Student: The target is a DUF507 domain-containing protein from Candidatus Paceibacterota: MNTNSDYQQVLDTFKEHLLASGVPEQETGFILGRILRKIVEEVAEHIKNTVGEDVINTQQAEIARLFQEKAGQTIDSYRMQVVEKLLAEYEAA

The starting nanobody, numbered sequentially along its chain, is: QVQLQESGGGLVQAGGSLRLSCAVSGITIRDYFMYWYRQAPGKQRELVAIIAELNFTYYADSAKGRFTISRDNTKNTVYLQMDNLKPEDTAVYYCNADSKSSSYWGQGTQVTVSS

Co-folded model of the target and the binder:
């Protein structure tokens, strides 16, 4: 079972990479915020496409159940995949 | 007209707790990424915590294990629960609501932690 701490640790490692690359510490917070926005937007879009357009009207537990049923994986697992993908894309740019 | 109003700051002894609130009007916080930042005297503003839709959260190292961001969409309010406060947590704490093209800031609330 994935936990929120798993993606938190991946983002912390990324912050350490930014610091080692010469990014000022205060800028790391802004960069992490922008990357988290992209992660959340991609995850939310895929959830909506998977479980239907009425995500806003559906309880969070029901959304998780429907996503696991239809996508064959948990939201937490998918979120980690998106985190790793977007961080790899950022570093390649 | 968008307004973010922080409250709940004050003077507290080390080891104590405070709960900051950010009451928002003019936008629906459900549709925004909500942030807490802080700025100590003579230092640059730094991220403390983020809460986004689907309750995604992120905490800076300085906040992990001690601070908790949360929100109440029915009250259009974001919170920062701060426990085990230390003198180095002394700062002005700012609430920020951010979207793709819009960013709104509160005026800040002072938190002072004494030994």
């Amino acid at each position: 079972m994935n936990t929120n701490s798993d993606y938190q640790q991946v983002l912390d490692t990324f912050k350490e990479h930014l610091l080692a690359s010469g990014v000022p510490e205060q800028e790391t917070g802004f960069i992490l915020g922008r990357i988290l926005r992209k992660i959340v937007e991609e995850v939310a879009e895929h959830i909506k496409n998977t479980v239907g357009e009425d995500v806003i009207n559906t309880q969070q537990a029901e959304i998780a159940r429907l996503f696991q049923e239809k996508a064959g994986q948990t939201i937490d697992s998918y979120r980690m995949q998106v985190v790793e993908k977007l961080l790899a894309e950022y570093e390649a740019a | 007209q968008v307004q973010l109003q922080e409250s709940g700051g004050g003077l507290v002894q080390a080891g104590g707790s405070l709960r900051l609130s950010c009451a928002v009007s003019g936008i629906t916080i459900r549709d925004y990424f909500m942030y807490w930042y802080r700025q100590a005297p003579g230092k640059q503003r730094e991220l403390v915590a983020i809460i986004a839709e689907l309750n995604f959260t992120y905490y800076a190292d300085s906040a992990k294990g001690r601070f908790t961001i949360s929100r109440d969409n029915t009250k259009n309010t974001v919170y920062l629960q701060m426990d085990n406060l230390k003198p180095e947590d002394t700062a002005v704490y700012y609430c920020n609501a951010d979207s793709k093209s819009s960013s709104y800031w509160g005026q800040g609330t002072q938190v002072t932690v004494s030994s």

All structures and binding outcomes here are computed predictions, not experimental measurements.

With the starting design as parent, is the Y59F mutant expected to keep, gain or lose binding?

Tutor: It is likely to keep it, so the parent stays. Binder residue 59, in CDR2, hydrogen bonds to target Q8 through its backbone, which phenylalanine does equally well without the hydroxyl.

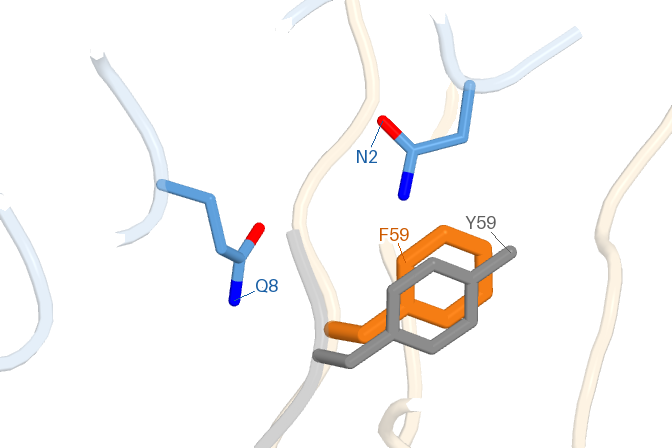
Y59F near target N2 and Q8, with the old side chain gray, the new one orange and target residues blue. Each close-up shows one of several predicted models, with close polar atoms joined by dashes; only those that persist from model to model count as bonds in the text.

Student: Predict the consequence of F33M for target engagement.

Tutor: Probably stronger engagement, and this mutant becomes the parent. In CDR1, phenylalanine lies against target R37 and V40, whereas methionine meets L36 and R37. A flexible chain may fit this helical surface better than a rigid ring, even though binder L54 loses its backbone hydrogen bond to target Q60.

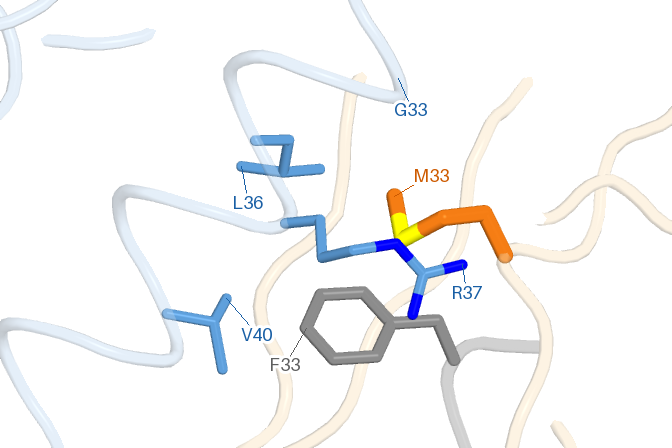
F33M with target G33, L36, R37 and V40.

Student: Does the Y58I mutant bind more tightly than the parent?

Tutor: No, predicted binding is weaker. This CDR2 tyrosine rests against target Q8, L11 and L32 and hydrogen bonds to D12. Isoleucine touches Y7, Q8 and L11, but gives up L32 and the hydrogen bond, suggesting that reach and a polar tip both matter.

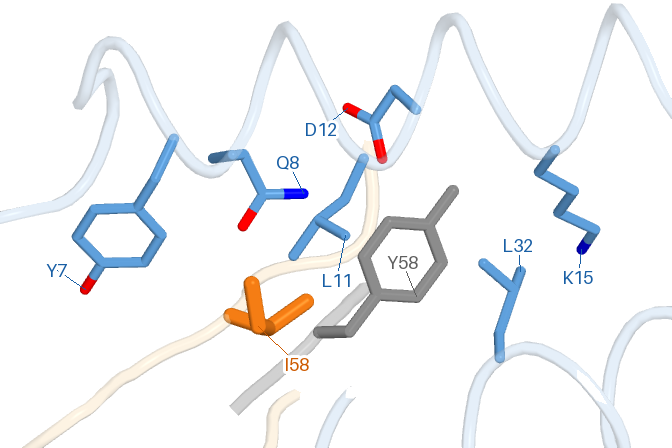
Y58I with target Y7, Q8, L11, D12 and L32.

Student: True or false: M33F with S101T would boost affinity.

Tutor: False; predicted affinity goes down. The restored phenylalanine trades target L36 for V40, while CDR3 position 101 makes no lasting contact as serine or threonine. Given the earlier single swap, position 33 is the likelier cause.

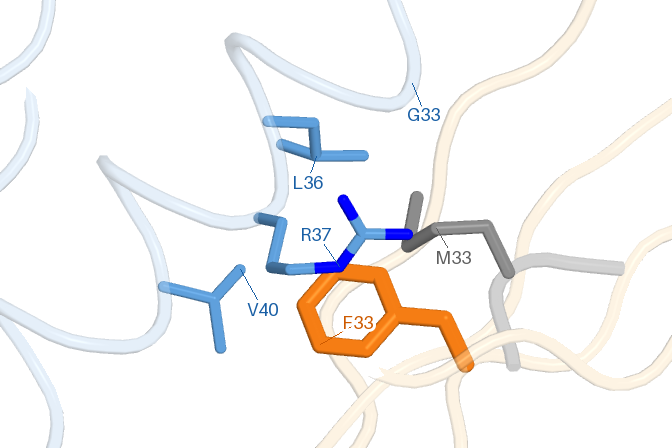
M33F with target G33, L36, R37 and V40.

Student: Should F56R with Y58R keep, gain or lose binding?

Tutor: It is likely to lose a great deal, and the mutant cannot be placed reliably. In the parent, CDR2's F56 covers target I39, V40, V43 and R79, while Y58 links L11 and L32 with D12. Putting charges on these largely hydrophobic patches is probably costly, though the two swaps cannot be separated.

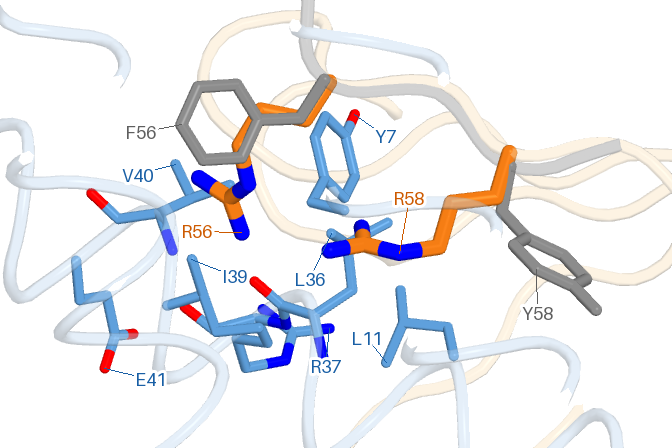
F56R and Y58R laid onto the parent's pose, near target Y7, L11, L36, I39 and V40.

Student: What do you predict for engagement with M33W and I50S?

Tutor: Probably far weaker engagement, with no dependable binding geometry. Binder M33 and CDR2's I50 both lean on target L36. Tryptophan may crowd that helix, while serine would remove hydrophobic cover; either or both could be responsible.

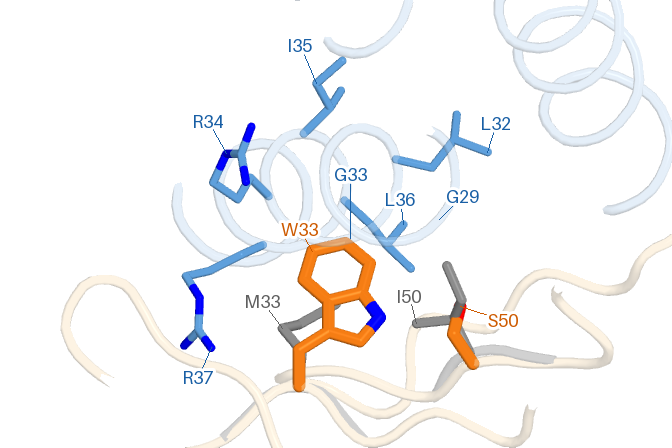
M33W and I50S overlaid on the parent's pose, near target L32, G33, L36 and R37.

Student: Does E53F with Y58R bind more tightly than the parent?

Tutor: No, modelled binding is weaker. In CDR2, E53 only grazes target V40, whereas F53 reaches target A44, I47 and I56. R58 hydrogen bonds to Q8, touches L11 and forms a salt bridge with D12, but loses L32.

The binder also shifts. Its L54 leaves target A44 for Q60 and I63, F56 leaves V43, and Y59 loses its backbone bond to Q8. The new contacts apparently do not repay those lost.

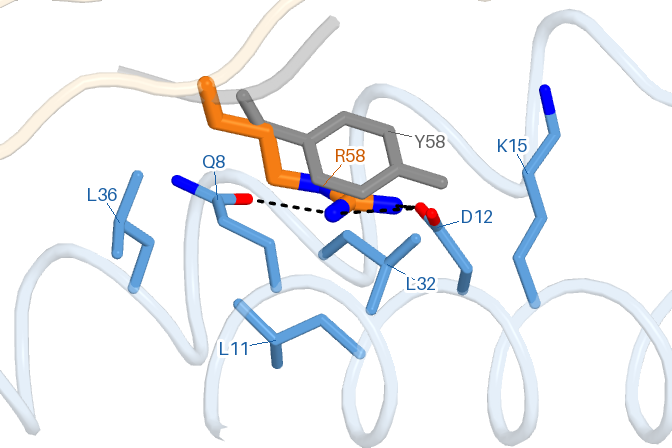
Y58R with target Q8, L11, D12 and L32.

Student: True or false: D31N with Y32Q would raise affinity.

Tutor: False; predicted affinity stays about level, and the parent stands. Neither CDR1 position holds a consistent target contact before or after, which probably explains the tolerance.

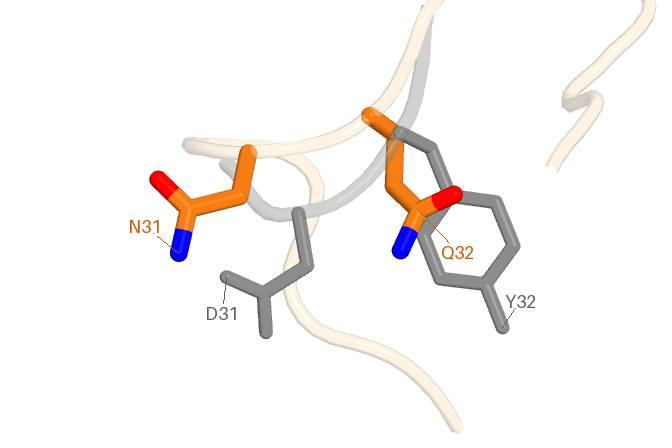
D31N and Y32Q, with the old binder laid onto the new pose and no target residue close enough to draw.

Student: Is I50H with D98I expected to keep, gain or lose binding?

Tutor: It is likely to lose heavily, with no trustworthy placement on the target. Histidine puts a polar ring where I50 meets target L36, and isoleucine removes a CDR3 negative charge that brushes target R37. Both are plausible costs, and neither is isolated.

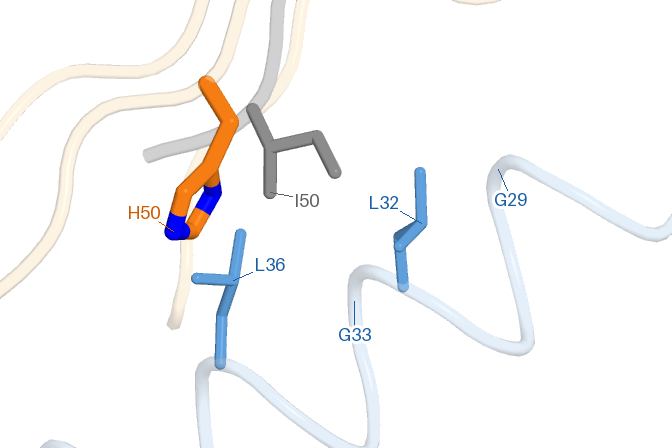
I50H with target G29, L32, G33 and L36.

Student: Predict how S99D affects engagement.

Tutor: Probably no real change, so it is not carried forward. CDR3's S99 skims target R37, and D99 forms a backbone hydrogen bond with it. Binder Y37 also gains a hydrogen bond to the backbone of target F30. The contacts do not explain why these additions bring no benefit.

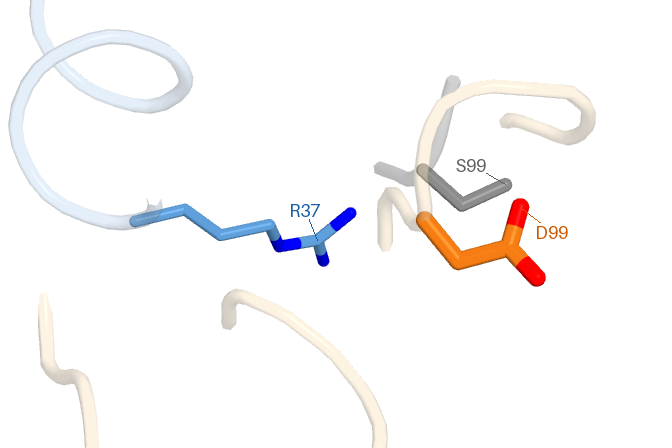
S99D beside target R37.

Student: Does I50V with D98N bind more tightly than the parent?

Tutor: No, predicted binding is essentially unchanged, and the parent stays. Valine has only a faint hold on target L36, and N98 drops the slight contact with R37. Elsewhere, binder R30 and Y35 gain hydrogen bonds to target N57 and the G33 backbone, and M33 gains V40 as F56 loses V43. These changes may offset one another, with valine preserving the aliphatic character of position 50.

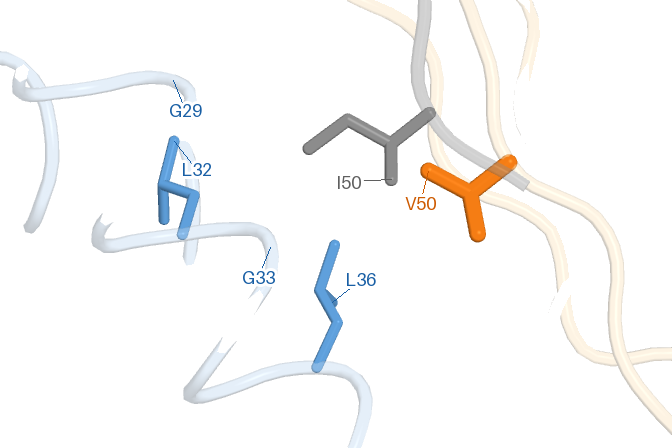
I50V with target G29, L32, G33 and L36.

Student: True or false: E53G with F56V would boost affinity.

Tutor: True, predicted affinity goes up, making this the parent. Position 53 still only grazes target V40. Valine at 56 touches Y7 and V40, giving up the ring's contacts with I39, V43 and R79, while binder L54 picks up V43. Smaller side chains may let CDR2 settle better, but neither swap can take the credit alone.

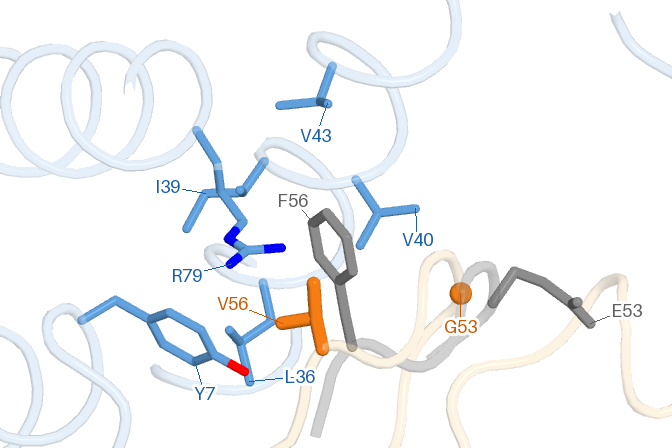
F56V and E53G with target Y7, I39, V40, V43 and R79.

Student: Should I50W with S99A keep, gain or lose binding?

Tutor: It is likely to lose much of it, and no convincing complex emerges. The parent's I50 sits against target L32 and L36, where tryptophan may be too bulky. S99 makes only a glancing contact with R37, so I suspect position 50, without proof.

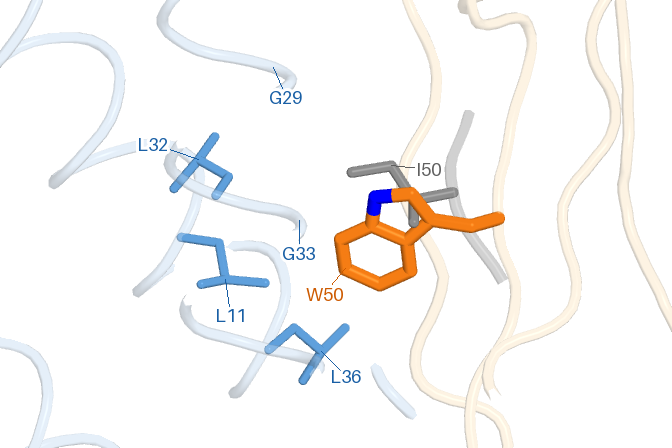
I50W with target L11, G29, L32, G33 and L36.

Student: Predict the consequence of M33E with K100R.

Tutor: Probably stronger engagement, and this becomes the parent. Glutamate keeps methionine's contacts with target G33 and R37, loses L36 and adds a salt bridge to R37. In CDR3, arginine retains lysine's salt bridge to target E41, although its charge lies near R37.

Binder D98 also gains a salt bridge to target R34, I50 reaches G33, and framework W105 meets Q26. Better charge pairing is a plausible explanation, though the swaps' shares are unknown.

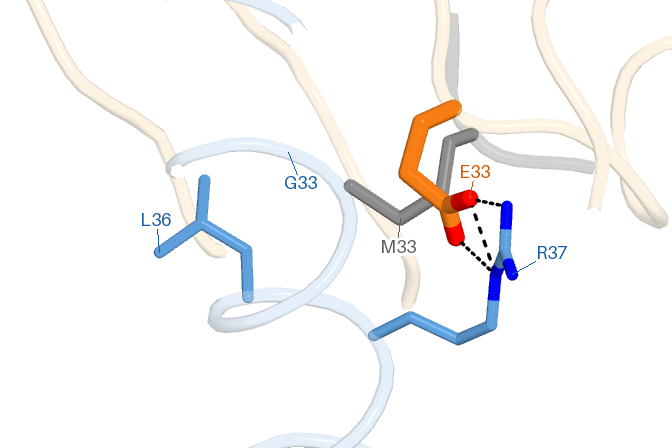
M33E with target G33, L36 and R37.

Student: Does G53D with Y58A bind more tightly than the parent?

Tutor: No, predicted binding is far weaker, and the mutant's position is uncertain. G53 hardly meets target V40, but Y58 contacts Q8, L11, D12 and L32 and hydrogen bonds to D12. Alanine could replace little of that, making it the stronger suspect.

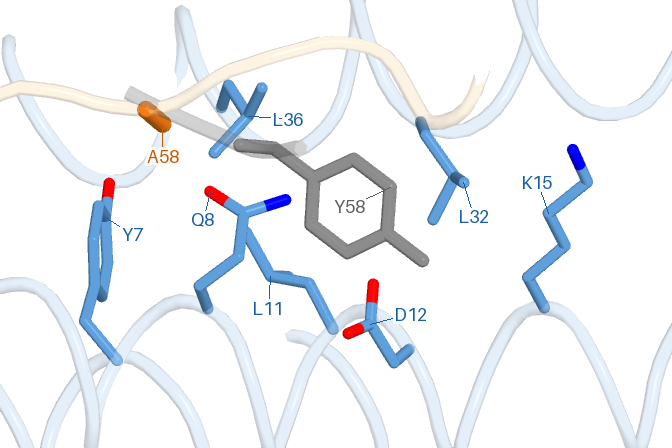
Y58A with target Q8, L11, D12 and L32.

Student: True or false: E33M with R100F would increase affinity.

Tutor: False; computed affinity goes down. Methionine still touches target G33 and R37 but cannot form the salt bridge. Phenylalanine lies against R34, relieving the like-charge approach to R37 but losing the bridge to E41. Together, the two lost charge pairs seem to outweigh that relief.

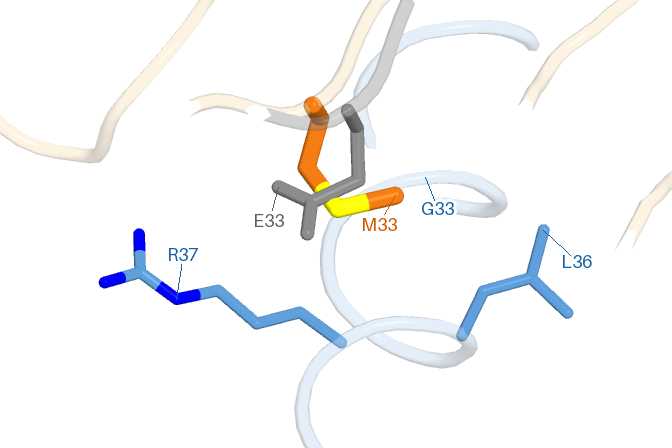
E33M with target G33, L36 and R37.

Student: Is Y58A alone expected to keep, gain or lose binding?

Tutor: It is likely to lose severely, again without a credible bound arrangement. This isolates position 58: removing the ring that spans target Q8, L11 and L32, along with its hydroxyl bond to D12, suffices without G53D.

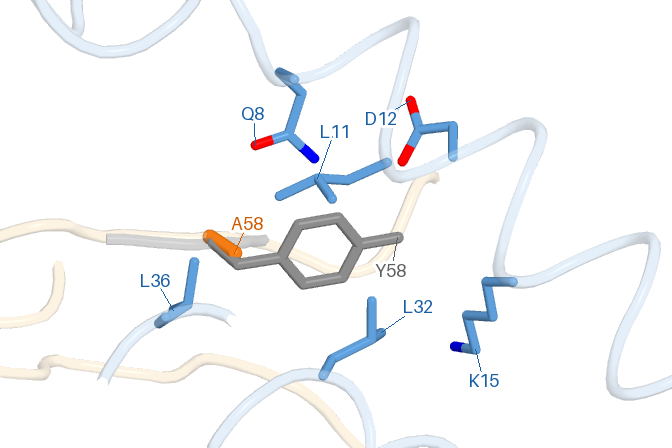
Y58A placed on the parent's pose, near target Q8, L11, D12 and L32.

Student: What do you predict for engagement with G53D and T57V?

Tutor: Probably little change, so the parent remains. D53 sits more fully against target V40, while binder L54 loses V43 and A44. CDR2 position 57 keeps its hydrogen bond to target Y7, as expected for a bond made by the backbone.

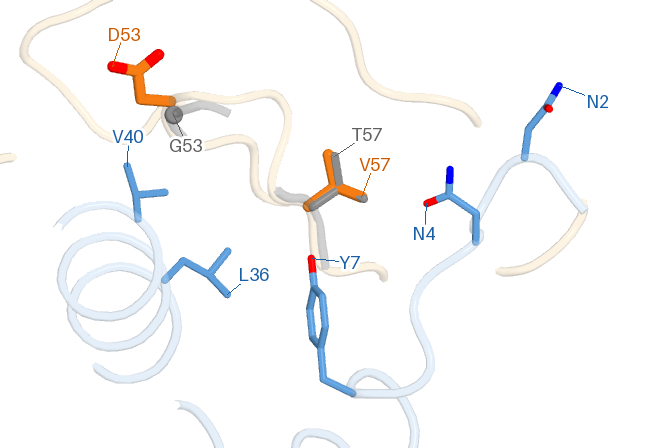
T57V and G53D with target N2, N4, Y7, L36 and V40.

Student: Does N55G with Y58G bind more tightly than the parent?

Tutor: No, predicted binding is far weaker, with no well-defined complex. CDR2's N55 has no persistent target contact, whereas glycine at 58 strips away the side chain serving target Q8, L11, D12 and L32. The alanine result suggests that this loss is enough, although two glycines could also loosen the loop.

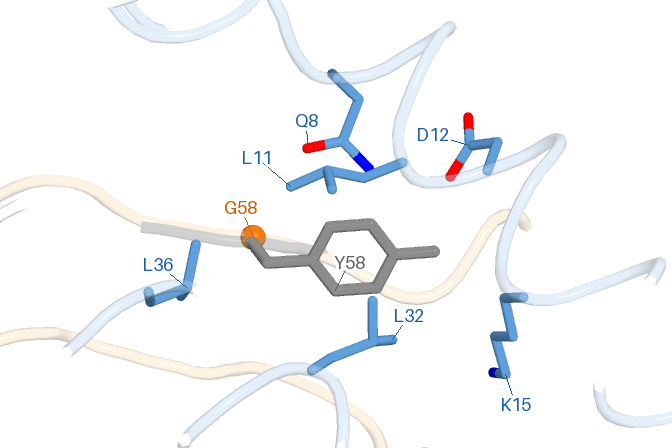
Y58G superimposed on the parent's pose, near target Q8, L11, D12 and L32.

Student: Which design is best overall, and what does this target want?

Tutor: The best carries F33E, E53G, F56V and K100R relative to the start. It is predicted to bind far better, with moderate confidence in its interface: QVQLQESGGGLVQAGGSLRLSCAVSGITIRDYEMYWYRQAPGKQRELVAIIAGLNVTYYADSAKGRFTISRDNTKNTVYLQMDNLKPEDTAVYYCNADSRSSSYWGQGTQVTVSS

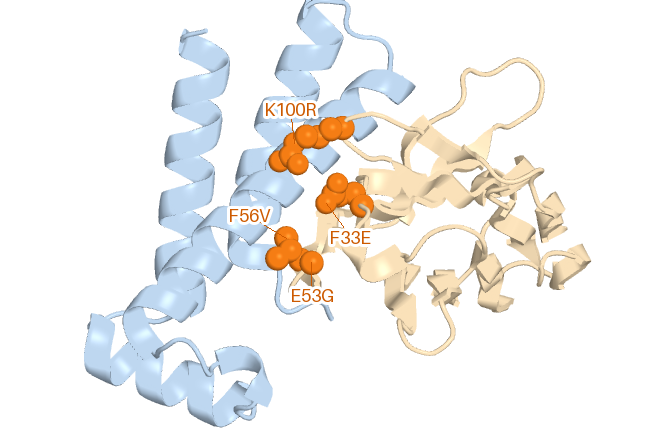
The whole final complex, with the target pale blue, the binder pale orange and side chains differing from the start as orange spheres.

Tutor: The predictions most clearly favor tyrosine at binder position 58, with its ring against target L11 and L32 and its hydroxyl on D12. Every mutant replacing it fares worse. Beside it, positions 57 and 59 hold target Y7 and Q8 through their backbones and tolerate conservative swaps.

Along the target's hydrophobic stretch from L32 to A44, they favor modest aliphatic side chains: isoleucine or valine at binder position 50, leucine at 54, and valine at 56 together with glycine at 53. For the charged patch, they favor glutamate at 33 facing target R37, paired with arginine at 100 facing E41. Binder D98 meets target R34 there, while framework Y37 and W105 cover Q26 and F30.

They argue against shrinking position 58 or returning a ring to 33. On evidence from paired swaps only, they also disfavor serine, histidine or tryptophan at 50, arginine at 56, and removing the charges at 33 and 100 together.